# Fitting a minibinder to a bacterial MPN domain

An arginine near the start of a helix marks the binding site on the MPN domain of the UPF0758 protein from *Rhodobacter capsulatus*. Around it lie other charged residues and a patch of leucine, valine and alanine. The binder is a helical protein of 92 residues. All structures and effects on binding described here are computed, not measured, and may be mistaken.

Target sequence: VLSSWQALLDYCHTAMAHRPTEQFRVLFLDRKNLLIADEEQARGTVDHVPVYPREVVKRALELDASALILVHNHPSGDPTPSQADIAMTDQIRHAAEALGLVLHDHLVIGKGRELSFRAEGLL

Starting binder: GLSPEEERRVLRDAEELKRRARKMYKAFPKLGEEIERLIEEAEEEGVSVEILKGAVEFQKLLFERFGDNPRKLLKAYAMVLRMQLEEWRARR

Modelled complex:
Amino acid sequence: VLSSWQALLDYCHTAMAHRPTEQFRVLFLDRKNLLIADEEQARGTVDHVPVYPREVVKRALELDASALILVHNHPSGDPTPSQADIAMTDQIRHAAEALGLVLHDHLVIGKGRELSFRAEGLL
Amino acid sequence: GLSPEEERRVLRDAEELKRRARKMYKAFPKLGEEIERLIEEAEEEGVSVEILKGAVEFQKLLFERFGDNPRKLLKAYAMVLRMQLEEWRARR
Repeated sequence: VLSSWQALLDYCHTAMAHRPTEQFRVLFLDRKNLLIADEEQARGTVDHVPVYPREVVKRALELDASALILVHNHPSGDPTPSQADIAMTDQIRHAAEALGLVLHDHLVIGKGRELSFRAEGLL
Repeated sequence: GLSPEEERRVLRDAEELKRRARKMYKAFPKLGEEIERLIEEAEEEGVSVEILKGAVEFQKLLFERFGDNPRKLLKAYAMVLRMQLEEWRARR
């Protein structure tokens, strides 16, 4: 019953918590909130190519998704979002809303900890 | 990055999509005004053809996906233009 959210958190931690660099993933969901795709965003060089909100929401349309969840890790282990994390999330949220998509949450994965934008009132 | 041939194709595609959007302005004049303002801003700021290419690819998908809903299509078209400007401004 509670296993789907917990299973999602466990999955995200397994996939990302001990990575040495930031990675950004998007979980694409259908209208029943079933996962239809989990895609790691390509980052350019390690020298800070930002995530492109346009490409995230374009991909959601290509997959015929109804909703998305953003997930990324902080290699430091501290899941506190940066100003850049907040700004990027806001850009994706506005774009998603314009297209009729729902941005359910943004999860920041630390070490043994995570932060939910929605739980923190950042969404 | 883009070759001169790629740049010409991107610019040609952008003009065709703009022309198609303009056919809908009579029914949605406020959206049309917003769209034209955004186009002018992008031209004045010199948005790169590389960024324009990404926007054009997205706009082609919008026409395919929302072709039966002109209001939603124009809203989404305007949103891509706003994102294009935001990407350009963040780069500077």

Binder helices 3 and 4 face the site. Each round mutates the best binder so far, called the working design, and is judged against it.

## Round 1: K72M + M79I + M83W

With K72M + M79I + M83W, all in helix 4, the binder ranks worse. Originally, K72 grazes target L99 and G100, M79 lies against target A95, A98 and L99, and M83 against target P53, R54 and A95. The variant cannot be placed reliably. Branched isoleucine and bulky tryptophan may fit less readily than flexible methionine, but the mutations' effects cannot be separated.

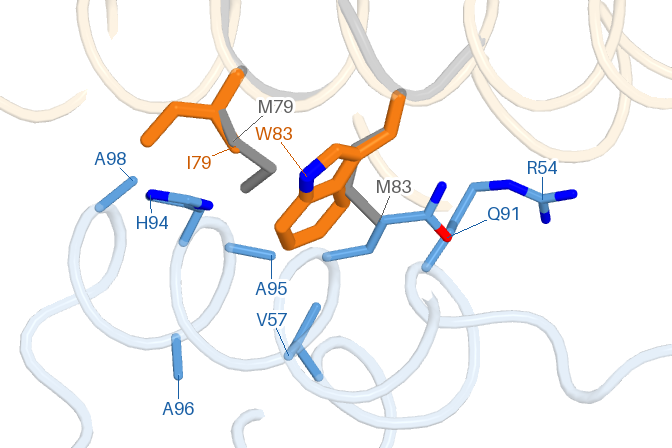
M83W and M79I overlaid on the earlier pose near target R54, A95 and A98, with old side chains gray, new ones orange and target residues blue. Here and below, any dashes link polar atoms that lie close in one sampled model; the description keeps to bonds found in a majority of the models.

## Round 2: F58L + E87A

F58L + E87A is predicted to be strongly deleterious. F58, in helix 3, spans target R54, V57, K58, L61 and L99, while E87, in helix 4, forms a salt bridge with target R54. The variant's position is uncertain. Leucine covers less surface and alanine cannot pair with arginine, so either loss could be responsible.

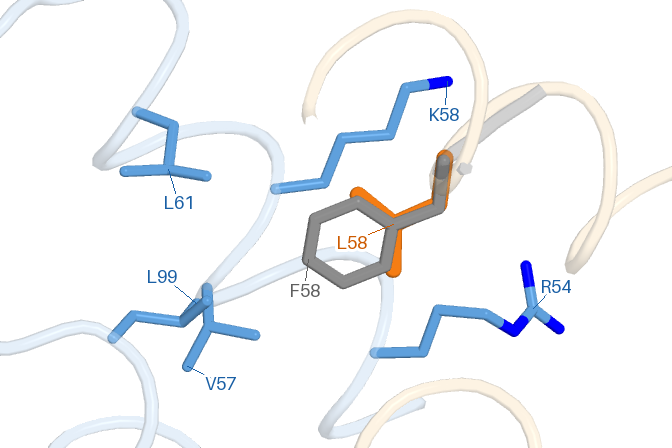
F58L overlaid on the earlier pose, with target R54, V57, K58, L61 and L99.

## Round 3: A55S + A76L

The modelled interface improves with A55S + A76L. In helix 3, S55 only brushes target R54, as alanine did. In helix 4, A76 hardly reaches target L99, whereas leucine rests against both A98 and L99. This added nonpolar contact is the likelier cause, though it is not tested alone.

Elsewhere, the binder's G54 backbone gains a hydrogen bond to target R54, E87 settles against target Y52, and F58 and M79 lose contact with target L99. Both mutations enter the working design.

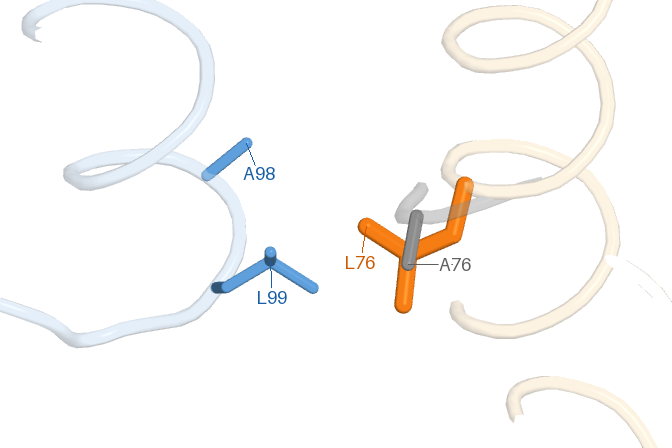
A76L beside target A98 and L99.

## Round 4: G54D + E86M + E87I

Predicted affinity is much lower for G54D + E86M + E87I. In the working design, the G54 backbone bonds to target R54, E86 skims target Q91, and E87 engages target Y52 and R54. No trustworthy pose emerges for the variant. Isoleucine cannot keep the salt bridge, a plausible cost, though the other mutations may contribute.

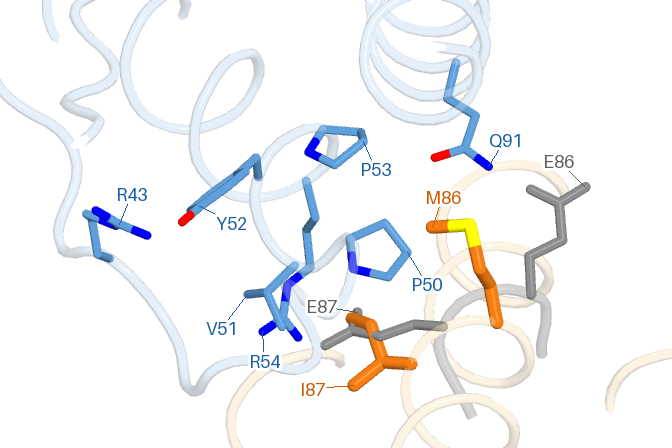
E87I and E86M near target Y52, R54 and Q91.

## Round 5: E57R + F58Y + E86D

E57R + F58Y + E86D ranks far worse. Arginine replaces the helix 3 glutamate that pairs with target K58, tyrosine adds a hydroxyl to the ring lying by target V57 and L61, and aspartate shortens a side chain that scarcely meets target Q91. Charge repulsion and a buried hydroxyl are both possible, but the new pose is too uncertain to tell.

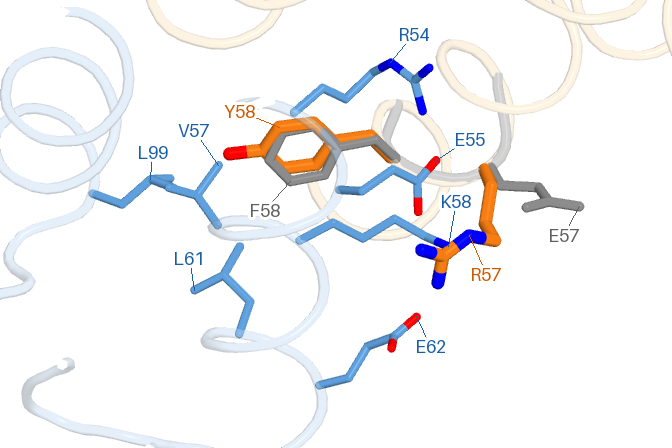
F58Y and E57R overlaid on the earlier pose near target V57, K58, L61 and E62.

## Round 6: V49E + K75E + Q84A

V49E + K75E + Q84A is predicted to be beneficial. Binder positions 49 and 75 make no lasting target contact before or after, and A84 comes just within reach of target R54, which glutamine does not steadily meet.

The larger shifts occur elsewhere. Binder F58 and F66 regain target L99, K72 hydrogen-bonds to the backbone of target A98, and G54 loses its bond to target R54. The effect may be indirect, and no single mutation can be credited. All three are carried forward.

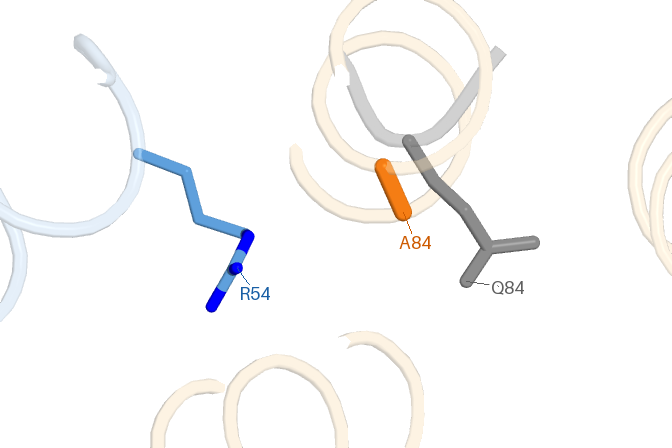
Q84A beside target R54.

## Round 7: E57S + L61H + R65K

The modelled interface deteriorates sharply with E57S + L61H + R65K, all in helix 3. Serine gives up the salt bridge to target K58, while histidine lies against target E62 as leucine did. Lysine keeps R65's salt bridge to target D64 but trades its hydrogen bond to the target L61 backbone for simple contact. Binder M83 also leaves target A95. Several losses may add up here.

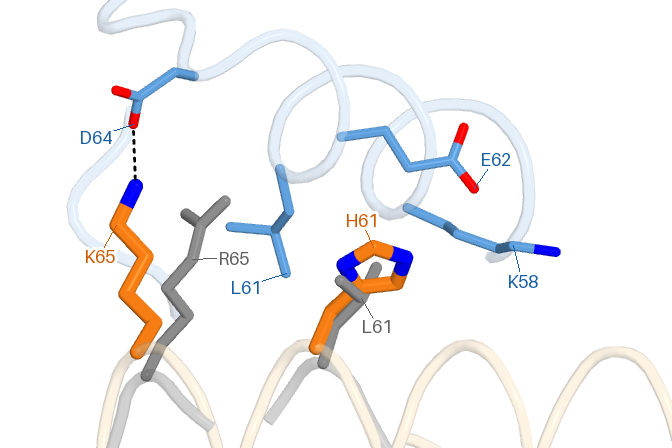
R65K and L61H near target K58, L61, E62 and D64.

## Round 8: L61K

On its own, L61K makes predicted affinity much lower. Lysine lies against target E62 just as leucine did, with no salt bridge despite the opposite charges. The contacts do not explain the drop. This position may need a nonpolar side chain, which would also fit the histidine result.

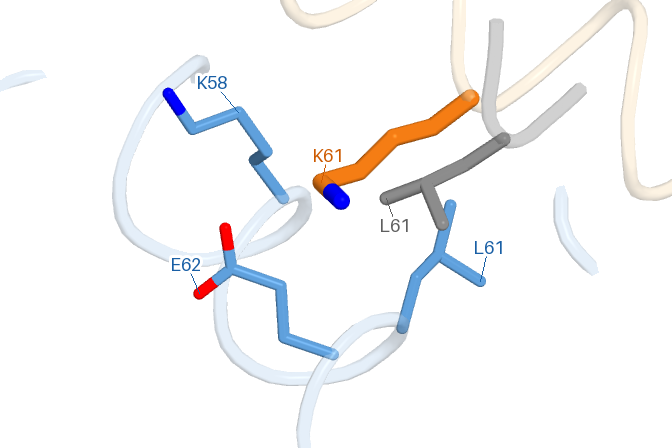
L61K with target K58, L61 and E62.

## Round 9: E86V

E86V is predicted to be neutral. Both side chains only graze target Q91, suggesting that this helix 4 position contributes little. Binder F58 loses contact with target L61 and L99 without an evident penalty. The working design keeps E86.

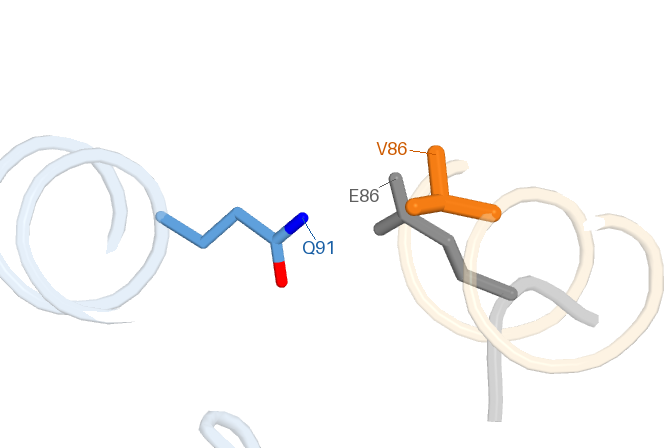
E86V beside target Q91.

## Round 10: I51Q + F66G

The binder ranks far worse with I51Q + F66G, both in helix 3. I51 has only marginal contact with target R54, whereas F66 covers target L99. The variant has no dependable placement. Glycine removes the ring and tends to destabilize helices, making it the stronger suspect, though I51Q may also matter.

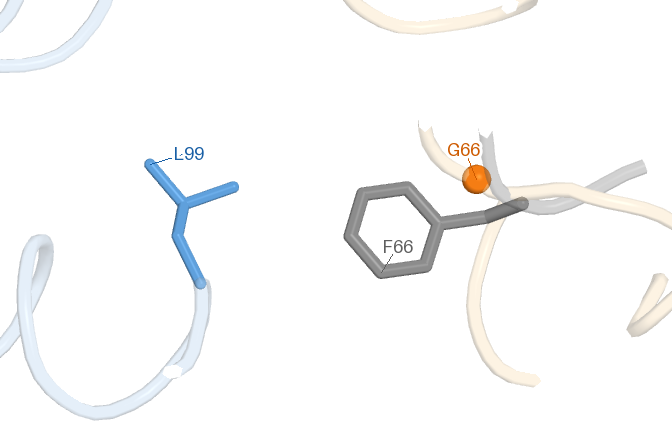
F66G overlaid on the earlier pose beside target L99.

## Round 11: M83K + E87F

For M83K + E87F, predicted affinity is much lower. Methionine's contacts with target P53, R54 and A95, and glutamate's with Y52 and R54, give way to an unresolved pose. The pair brings a positive charge toward the target arginine while removing its acidic partner, and either could be costly.

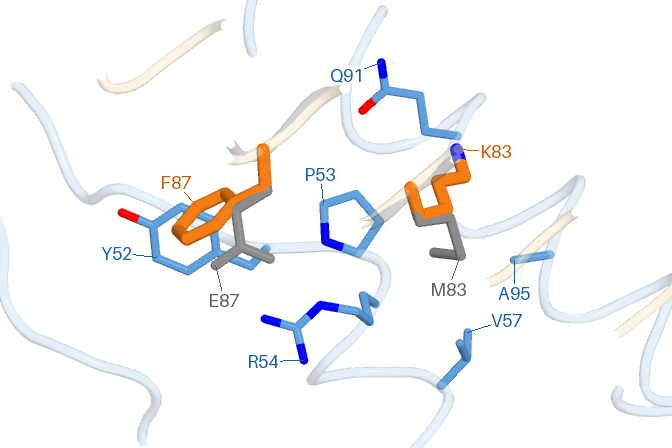
E87F and M83K overlaid on the earlier pose near target Y52, P53, R54 and A95.

## Round 12: M83E + E87Q

M83E + E87Q is predicted to be highly deleterious, and again the binder cannot be positioned with confidence. Glutamine resembles E87 in shape but lacks the charge for a salt bridge. An acid at binder position 83 evidently does not compensate, perhaps because it would sit against nonpolar target P53 and A95.

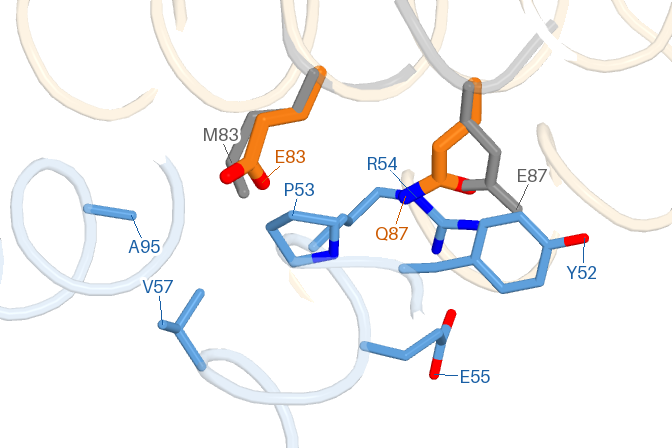
M83E and E87Q overlaid on the earlier pose near target Y52, P53, R54 and A95.

## Round 13: K72M + M83D

With K72M + M83D, the modelled interface deteriorates greatly. Methionine cannot supply K72's hydrogen bond to the target A98 backbone, and short, charged aspartate seems a poor substitute for M83 against target P53 and A95. The new contacts are unreliable, and the blame cannot be divided.

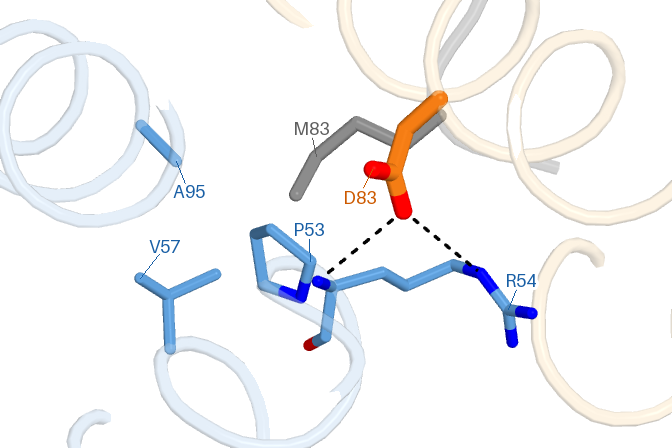
M83D near target P53, R54, V57 and A95.

## Round 14: E57K

E57K ranks worse. Glutamate forms a salt bridge with target K58, whereas lysine makes no persistent target contact. This isolated mutation suggests that the charge pair matters, consistent with the earlier arginine and serine variants.

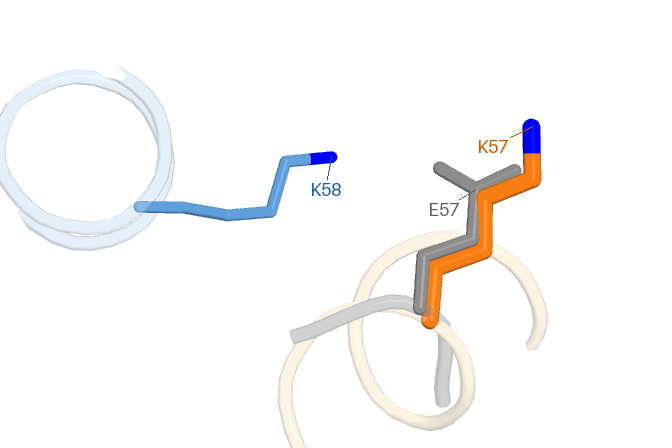
E57K beside target K58.

## Round 15: G54S

Predicted affinity is higher with G54S. The helix 3 glycine only brushes target R54, E55 and K58, but serine hydrogen-bonds to each. A small hydroxyl can both donate and accept hydrogen bonds, which probably suits this mixture of charges; the aspartate of round 4 can only accept them. Binder E57 also moves near the like-charged target E62, but the net effect is favorable, and S54 joins the working design.

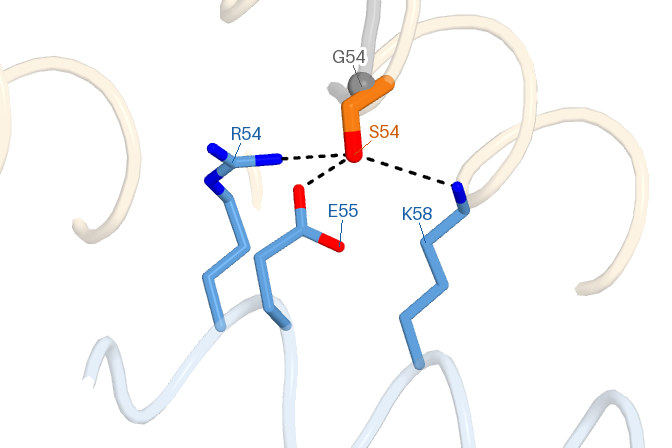
G54S with target R54, E55 and K58.

## Round 16: E40R + A90E

E40R + A90E leaves the modelled interface about the same. Neither binder position, in helices 2 and 4 respectively, holds a steady target contact before or after, which likely explains the tolerance. The mutations are not kept.

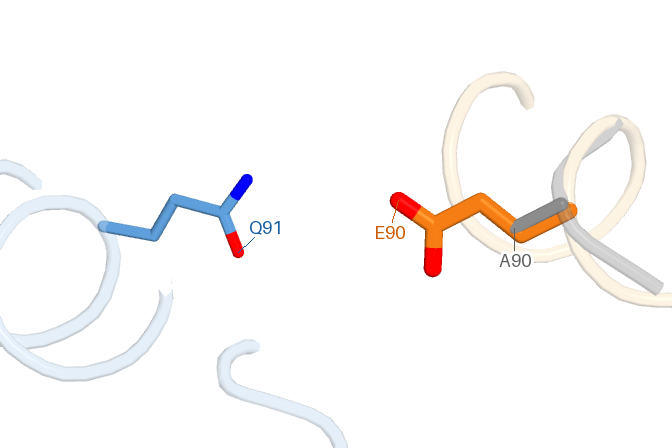
A90E near target Q91.

## Round 17: M83Y

M83Y ranks far worse. Tyrosine retains methionine's contacts with target R54 and A95 but loses P53. Binder S54 also loses its bond to target K58, and M79 its contact with target L99. The rigid ring may disturb the wider fit. Together with the tryptophan and charged variants, this suggests a need for a slender, nonpolar side chain.

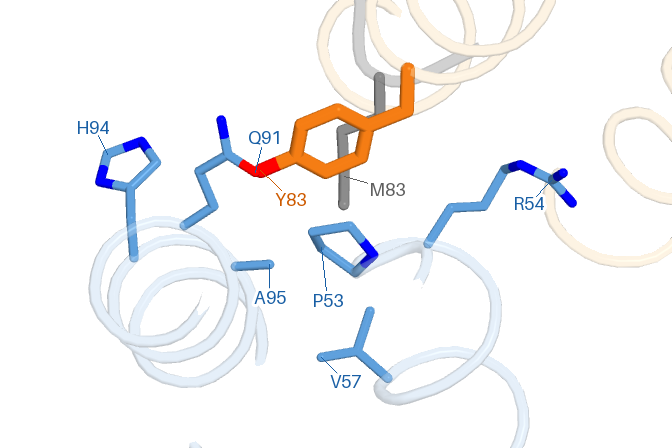
M83Y near target P53, R54, V57 and A95.

## The final design

The best design overall comes from round 15. It carries V49E + G54S + A55S + K75E + A76L + Q84A, ranks far better than the start, and has a confidently predicted interface.

Final binder: GLSPEEERRVLRDAEELKRRARKMYKAFPKLGEEIERLIEEAEEEGVSEEILKSSVEFQKLLFERFGDNPRKLLELYAMVLRMALEEWRARR

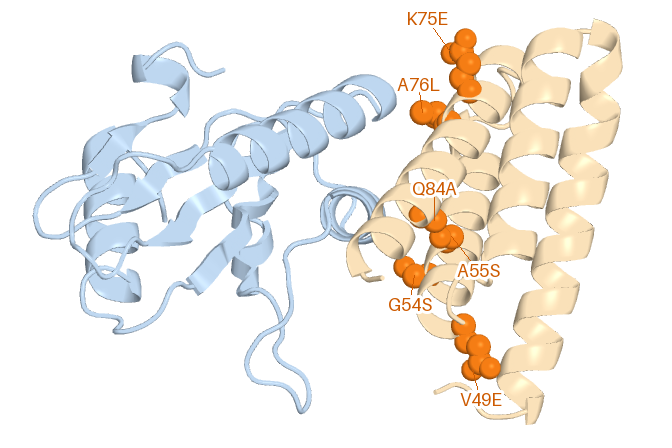
The final complex, with the target pale blue, the binder pale orange and side chains that differ from the start as orange spheres.

## What this target wants from a binder

The predictions favor nonpolar cover over target P53, V57, L61, A95, A98 and L99, supplied by binder F58, F66, L76, M79 and M83. Of these, methionine at 83 has the most direct support, since the others are changed only in combinations.

Around that patch, the models favor matched polar partners: a small hydroxyl at binder position 54, glutamate at 57 for target K58, and glutamate at 87 for target R54. Binder R65 pairs with target D64 and bonds to the target L61 backbone, while binder K72 and R91 hydrogen-bond to the target A98 backbone and Y52, respectively.

The clearest changes to avoid are lysine at binder position 57, lysine in place of binder L61, and tyrosine at 83. Combined mutations also warn against charge at 83, replacing F58 or F66, and removing the acid at 87. Binder positions 40, 86 and 90 appear tolerant, but the substitutions tried there bring no predicted gain.